Sequence changes in a nanobody designed against a PilT domain protein

The target was the PilT protein domain protein from Candidatus Levybacteria.

Target sequence: MKKLFLDTNIFLRFFLRDNENQYRDVCRLFAKIEEGNFKPYTSSIVFLELNYVVRNIYKLPIEEVLDYIRAVKEIRGMTVIGKTNTDKAINLYKKYKIKLGDCFIASQLPDEAVLVSYDRDFKKIKEIKSQTPDEIFKELGLLG

Starting nanobody, numbered sequentially along the chain: EVQLVESGGGLVQAGGSLRLSCVASGISSRLLHMAWYRQPPGNERDWVATIANDDTYYADSVKGRFTVSRDNAKNTLYLQMNSLEPEDTATYYCWDYGRAIWGQGTLVTVSS

Folding the sequences together gives this model.
């Protein structure tokens, strides 16, 4: 079963619908996860970033953030990673010079997991595979 | 506080139809991201269908037989179930993704 680590912007598209086309792609991805086609992961760092964006950029109350986190935990097969690899994150920052928070997220990926994100900075990291939902569907549909 | 109340379950013969309702009350959920799940006796809760704004998604086991829809004026989510089979026997729950709340469930029993 293919492992997917879901980045913050995936959840933002789903809950806030701030980009219509990406919203539809995320909804399709979640339907496949609910069908049992993928093993989903995310992390507490993603939850902290979700909190920051929802409250400070979208100006929504903490109650919305708490509800979103609870909904994420109810997603079929979801594993929330609490541990970080600080040394790995620092080394990724030194090597690629992308945002430190993104380096921490990248450091948490389970072995062979795909980081699902719209942030193109993740594609700079050679040690990981990063795809958008659309790229995942194209790869599987074209190969199937 | 938002509450979800399912209704419309009952006993039906195989090949029959039922329509389930889920009424949202209290502070509005707007019914933007809603889903139906079901729990067969002695089994885990399984995803059935999702309505996300105007788009709908279905589990393969129900595709073509079940239709999810919404009436925002009545704050009600529907599940139209056609061509019912004994394997569809379960307690059906509605779920609000935005509020992370479950309804209490309504039992559907499909007899052969």

All structures were computed, so every effect on binding is a prediction rather than a measurement.

1. The first round changed the nanobody's CDR2, N to G at position 53. Predicted binding was stronger, and the variant became the parent. Asparagine had hydrogen-bonded to target R17, whereas glycine bonded through its backbone to target Y23. Its flexibility may have let the loop settle against the tyrosine. Binder R99 also switched its salt bridge from target E64 to D67.

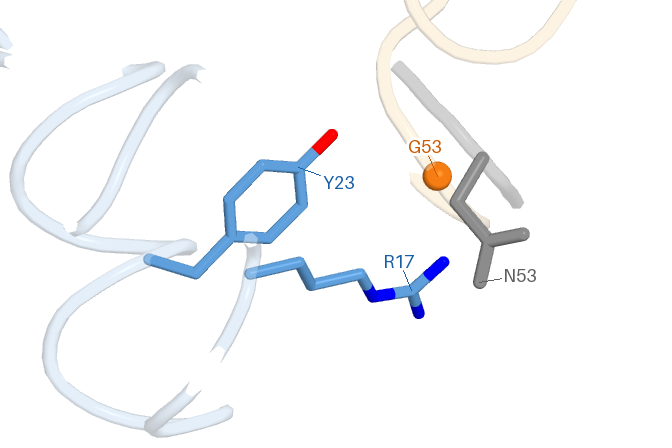
N to G at position 53 beside target R17 and Y23, with the old side chain gray, the new orange and target residues blue. Dashes in these pictures mark polar contacts in a single prediction; the description keeps to bonds found in a majority of the models.

2. Changing A to T at position 52, G to W at 53 and A to Y at 100 gave a design that ranked far lower. The small parent residues had met target C27, Y23 and the R70/A71 pair, respectively. The variant could not be placed reliably. Crowding was a plausible cause, though no single change could be blamed.

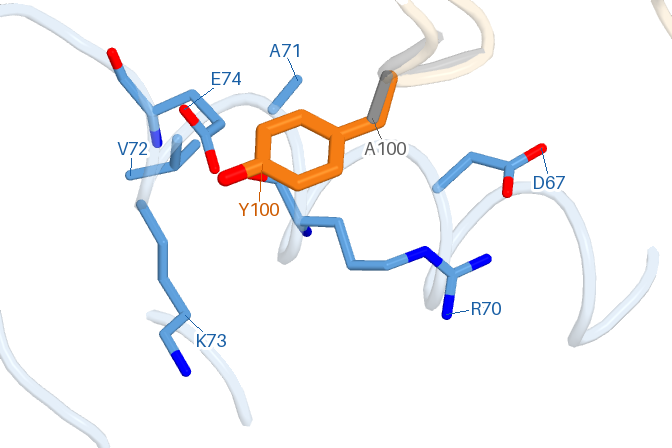
A to Y at position 100, overlaid on the parent's pose near target D67, R70 and A71.

3. This round combined D to E at position 54, G to K at 98 and A to D at 100. Predicted binding was much weaker, with no dependable binding geometry. Binder D54 had paired with target R17, while G98 and A100 lay along the helix bearing target D67 and A71. New charges may have fitted poorly against that helix.

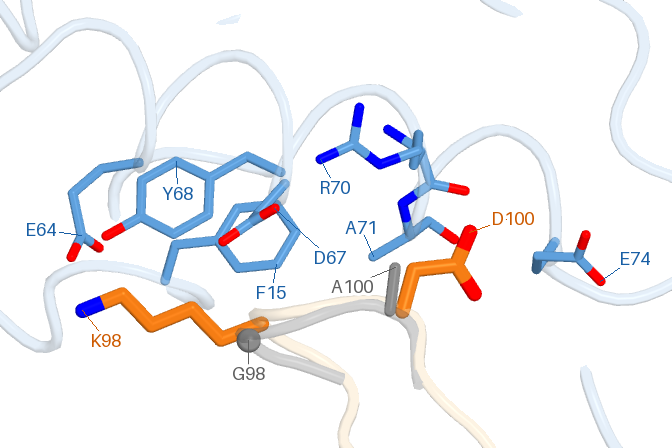
A to D at position 100 and G to K at 98, overlaid on the parent's pose near target D67, Y68 and A71.

4. With H to D at position 33 in CDR1, the ranking was essentially unchanged, and the parent was kept. Aspartate preserved the hydrogen bond to target Y23 but lost histidine's bond to the F14 backbone and its packing against both rings. The contacts did not explain why these losses cost so little.

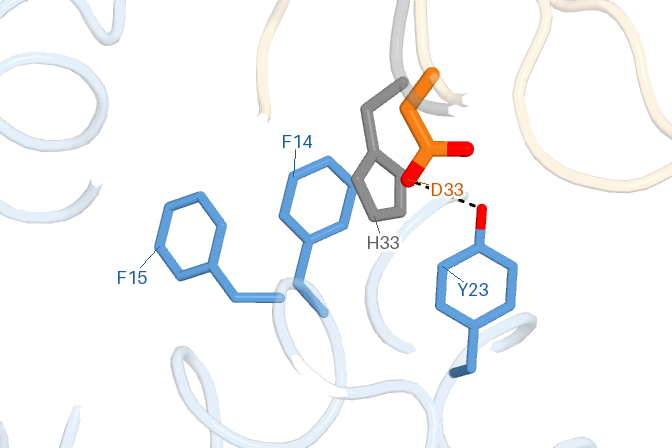
H to D at position 33, with target F14, F15 and Y23.

5. G to E at position 53 made the design less likely to bind, by the model. Glutamate gained a salt bridge to target R17, but the backbone bond to target Y23 disappeared, as did the bridge from binder R99 to target D67. The new charge pair apparently could not replace the fit that glycine allowed.

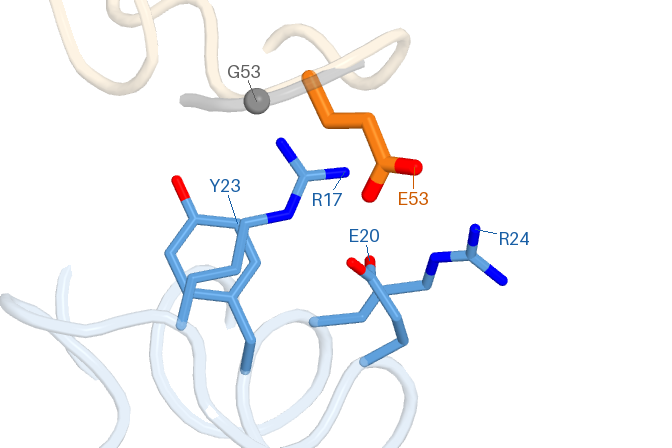
G to E at position 53, with target R17 and Y23.

6. After D to S at position 55, predicted binding was far weaker. Aspartate had formed a salt bridge with target R24, which neutral serine could not reproduce, and the modelled complex became uncertain. This suggested that the charge pair anchored CDR2.

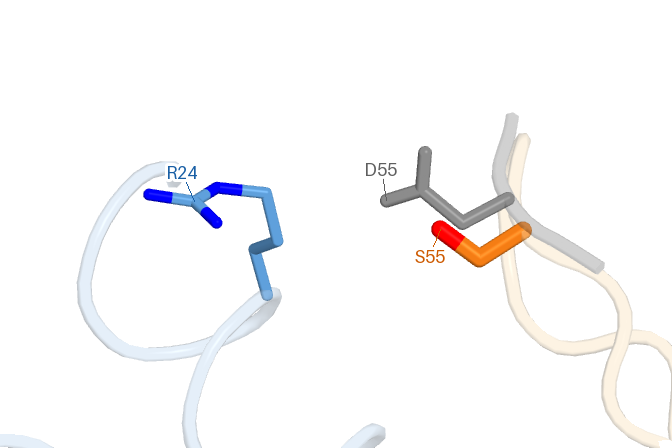
D to S at position 55, with target R24.

7. L to I at position 32, A to G at 52 and Y to Q at 58 were made together. The design ranked higher and became the parent. Isoleucine rested against target R17, which leucine had only grazed. Glycine gave up alanine's packing with target C27, while position 58 stayed at the fringe of target E35. Binder D60 and A100 gained contact with target E35 and D67, respectively. Closer packing may have helped, but the individual contributions were not separated.

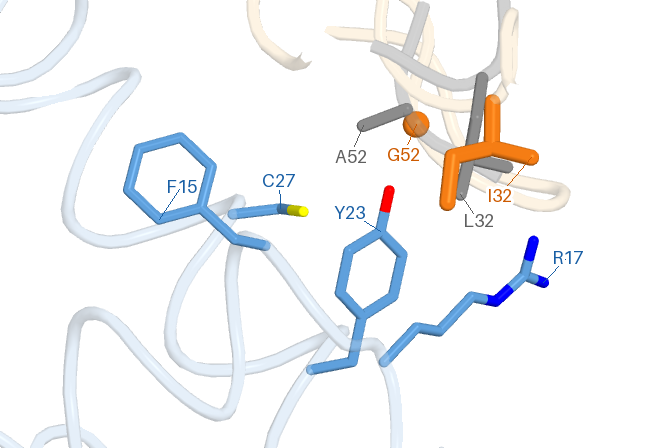
A to G at position 52 and L to I at 32, with target R17, Y23 and C27.

8. D to T at position 55 left the nanobody much less likely to bind, by the model. No reliable complex emerged. Like serine, threonine offered a hydroxyl in place of a carboxylate, supporting the inference that target R24 needed a negatively charged partner.

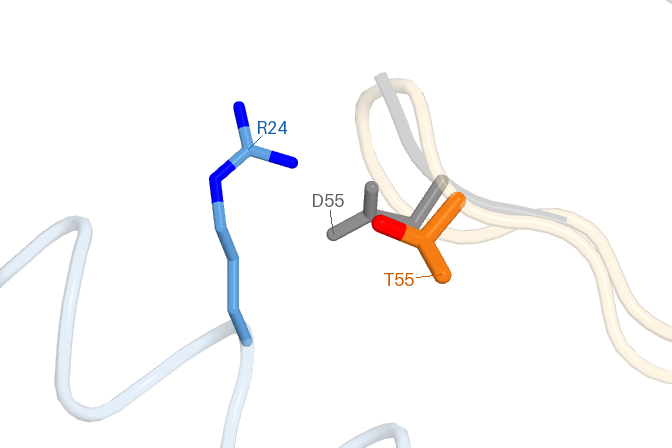
D to T at position 55, with target R24.

9. The next variant carried G to L at position 53, D to S at 55 and Y to A at 97. It ranked far lower, and its placement was unresolved. The replaced residues had engaged target Y23, R24 and F14, respectively. Serine at 55 had already been damaging alone, so the cost of the other changes remained unknown.

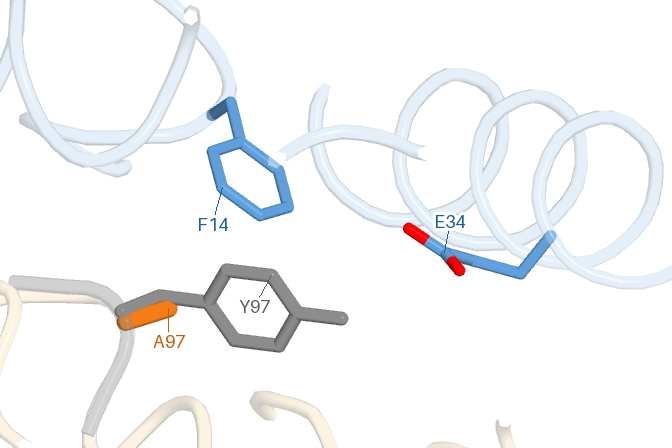
Y to A at position 97, overlaid on the parent's pose near target F14 and E34.

10. Combining G to I at position 52 with Y to V at both 57 and 97 made predicted binding much weaker. Binder Y57 had covered target C27, R28 and A31, and binder Y97 had leaned on target F14. Valines probably lacked that reach, and isoleucine may have crowded position 52, but there was no trustworthy structure to check.

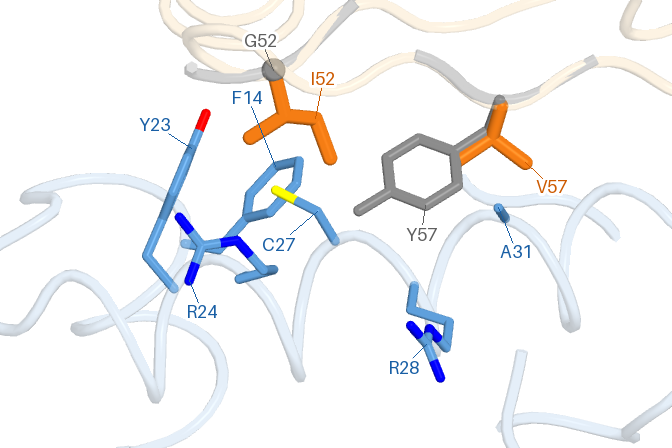
Y to V at position 57 and G to I at 52, overlaid on the parent's pose near target Y23, C27, R28 and A31.

11. This round introduced G to S at position 53, D to E at 54 and G to S at 98. The variant ranked far below the parent. Binder S53 kept the backbone bond to target Y23 and added a hydrogen bond to R17, while binder S98 remained peripheral. Aspartate at 54 had only skimmed target R17; glutamate paired with target R24 but approached the like-charged E20. Repulsion or lost glycine flexibility may have outweighed the new bonds.

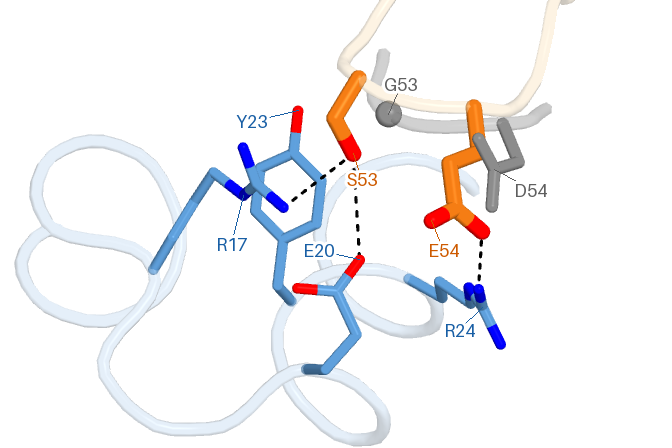
G to S at position 53 and D to E at 54, with target R17, E20, Y23 and R24.

12. H to F at position 33, Y to H at 97 and R to Y at 99 together made binding far less likely, by the model. The variant's contacts could not be assigned with confidence. Phenylalanine could not supply histidine's hydrogen bond to target Y23, and the smaller ring at 97 may have covered target F14 poorly. Binder R99 had made little contact.

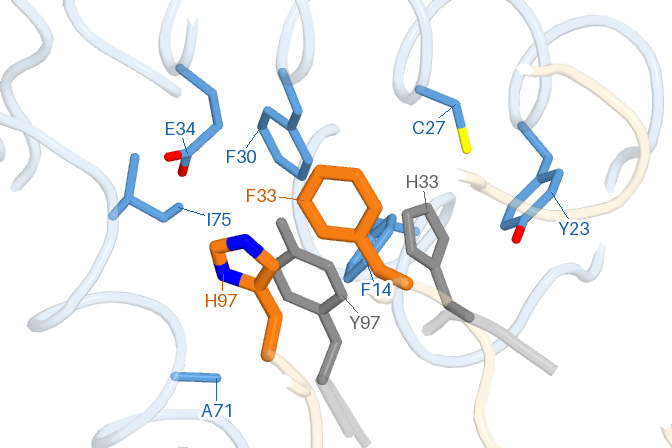
H to F at position 33 and Y to H at 97, with target F14, Y23 and E34.

13. With H to N at position 33, predicted binding was stronger, and the change was carried forward. Asparagine retained the packing against target F14 and Y23 and the hydrogen bond to Y23. It also bonded to the F14 backbone, as histidine had in an earlier parent, and binder D54 regained its salt bridge to target R17. The amide could donate a hydrogen bond, unlike aspartate or phenylalanine, and its compactness may have suited the site better than histidine's ring.

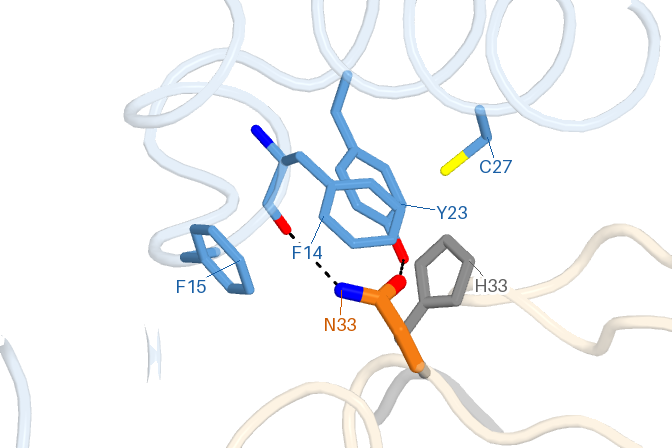
H to N at position 33, with target F14 and Y23.

14. A to G at position 100 in CDR3 ranked lower than the parent. Alanine had nestled against target D67, R70 and A71, which glycine hardly reached. A new backbone hydrogen bond between binder R99 and target R70 apparently did not make up for the missing methyl group.

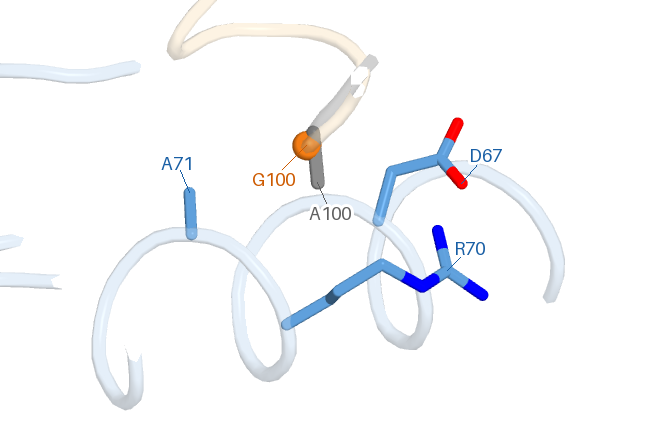
A to G at position 100, with target D67, R70 and A71.

15. Following G to L at position 52, predicted binding was much weaker. Leucine pressed against target F14 and C27 where glycine had made little contact, and binder Y97 gained a hydrogen bond to target E34. However, binder N33 lost its bond to the target F14 backbone, and framework Y37 and W47 lost packing with target E34 and A31. The added bulk seemed to displace neighbouring contacts.

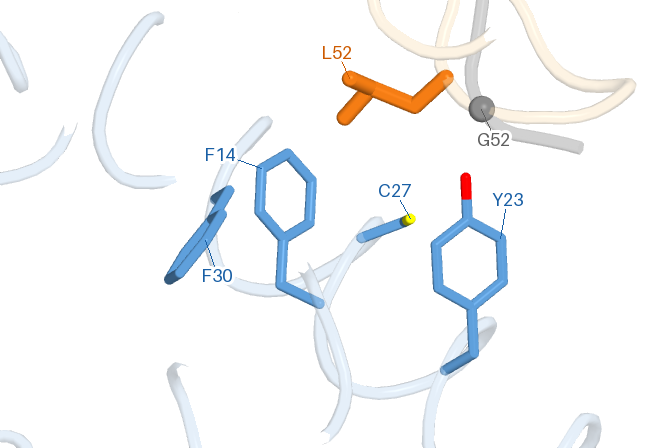
G to L at position 52, with target F14, Y23 and C27.

The best design came from round 13 and ranked far higher than the start, with a confidently predicted interface. It carried L to I at position 32, H to N at 33, A to G at 52, N to G at 53 and Y to Q at 58.

Final sequence: EVQLVESGGGLVQAGGSLRLSCVASGISSRLINMAWYRQPPGNERDWVATIGGDDTYQADSVKGRFTVSRDNAKNTLYLQMNSLEPEDTATYYCWDYGRAIWGQGTLVTVSS

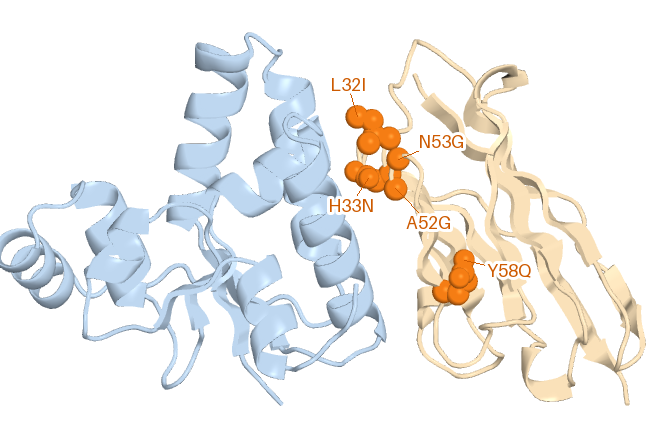
The final complex, with the target pale blue, the binder pale orange and side chains differing from the start as orange spheres.

Overall, the predictions favored a binder that fitted closely around target F14, R17, Y23 and R24. The clearest preferences were a compact amide at binder position 33, glycine at 53 and aspartate at 55 opposite target R24. Position 52 was best kept very small, and alanine at 100 suited the target helix around A71. Binder I32 and D54 engaged target R17, and the aromatic Y57 and Y97 supplied broad packing, although these were changed only in combination. Binder R30, Y37, W47, D60 and W95 also contacted the target but were never varied. The predictions argued against bulk at 52, a side chain at 53, loss of the charge at 55 and removal of the methyl at 100, even where a replacement made new contacts of its own.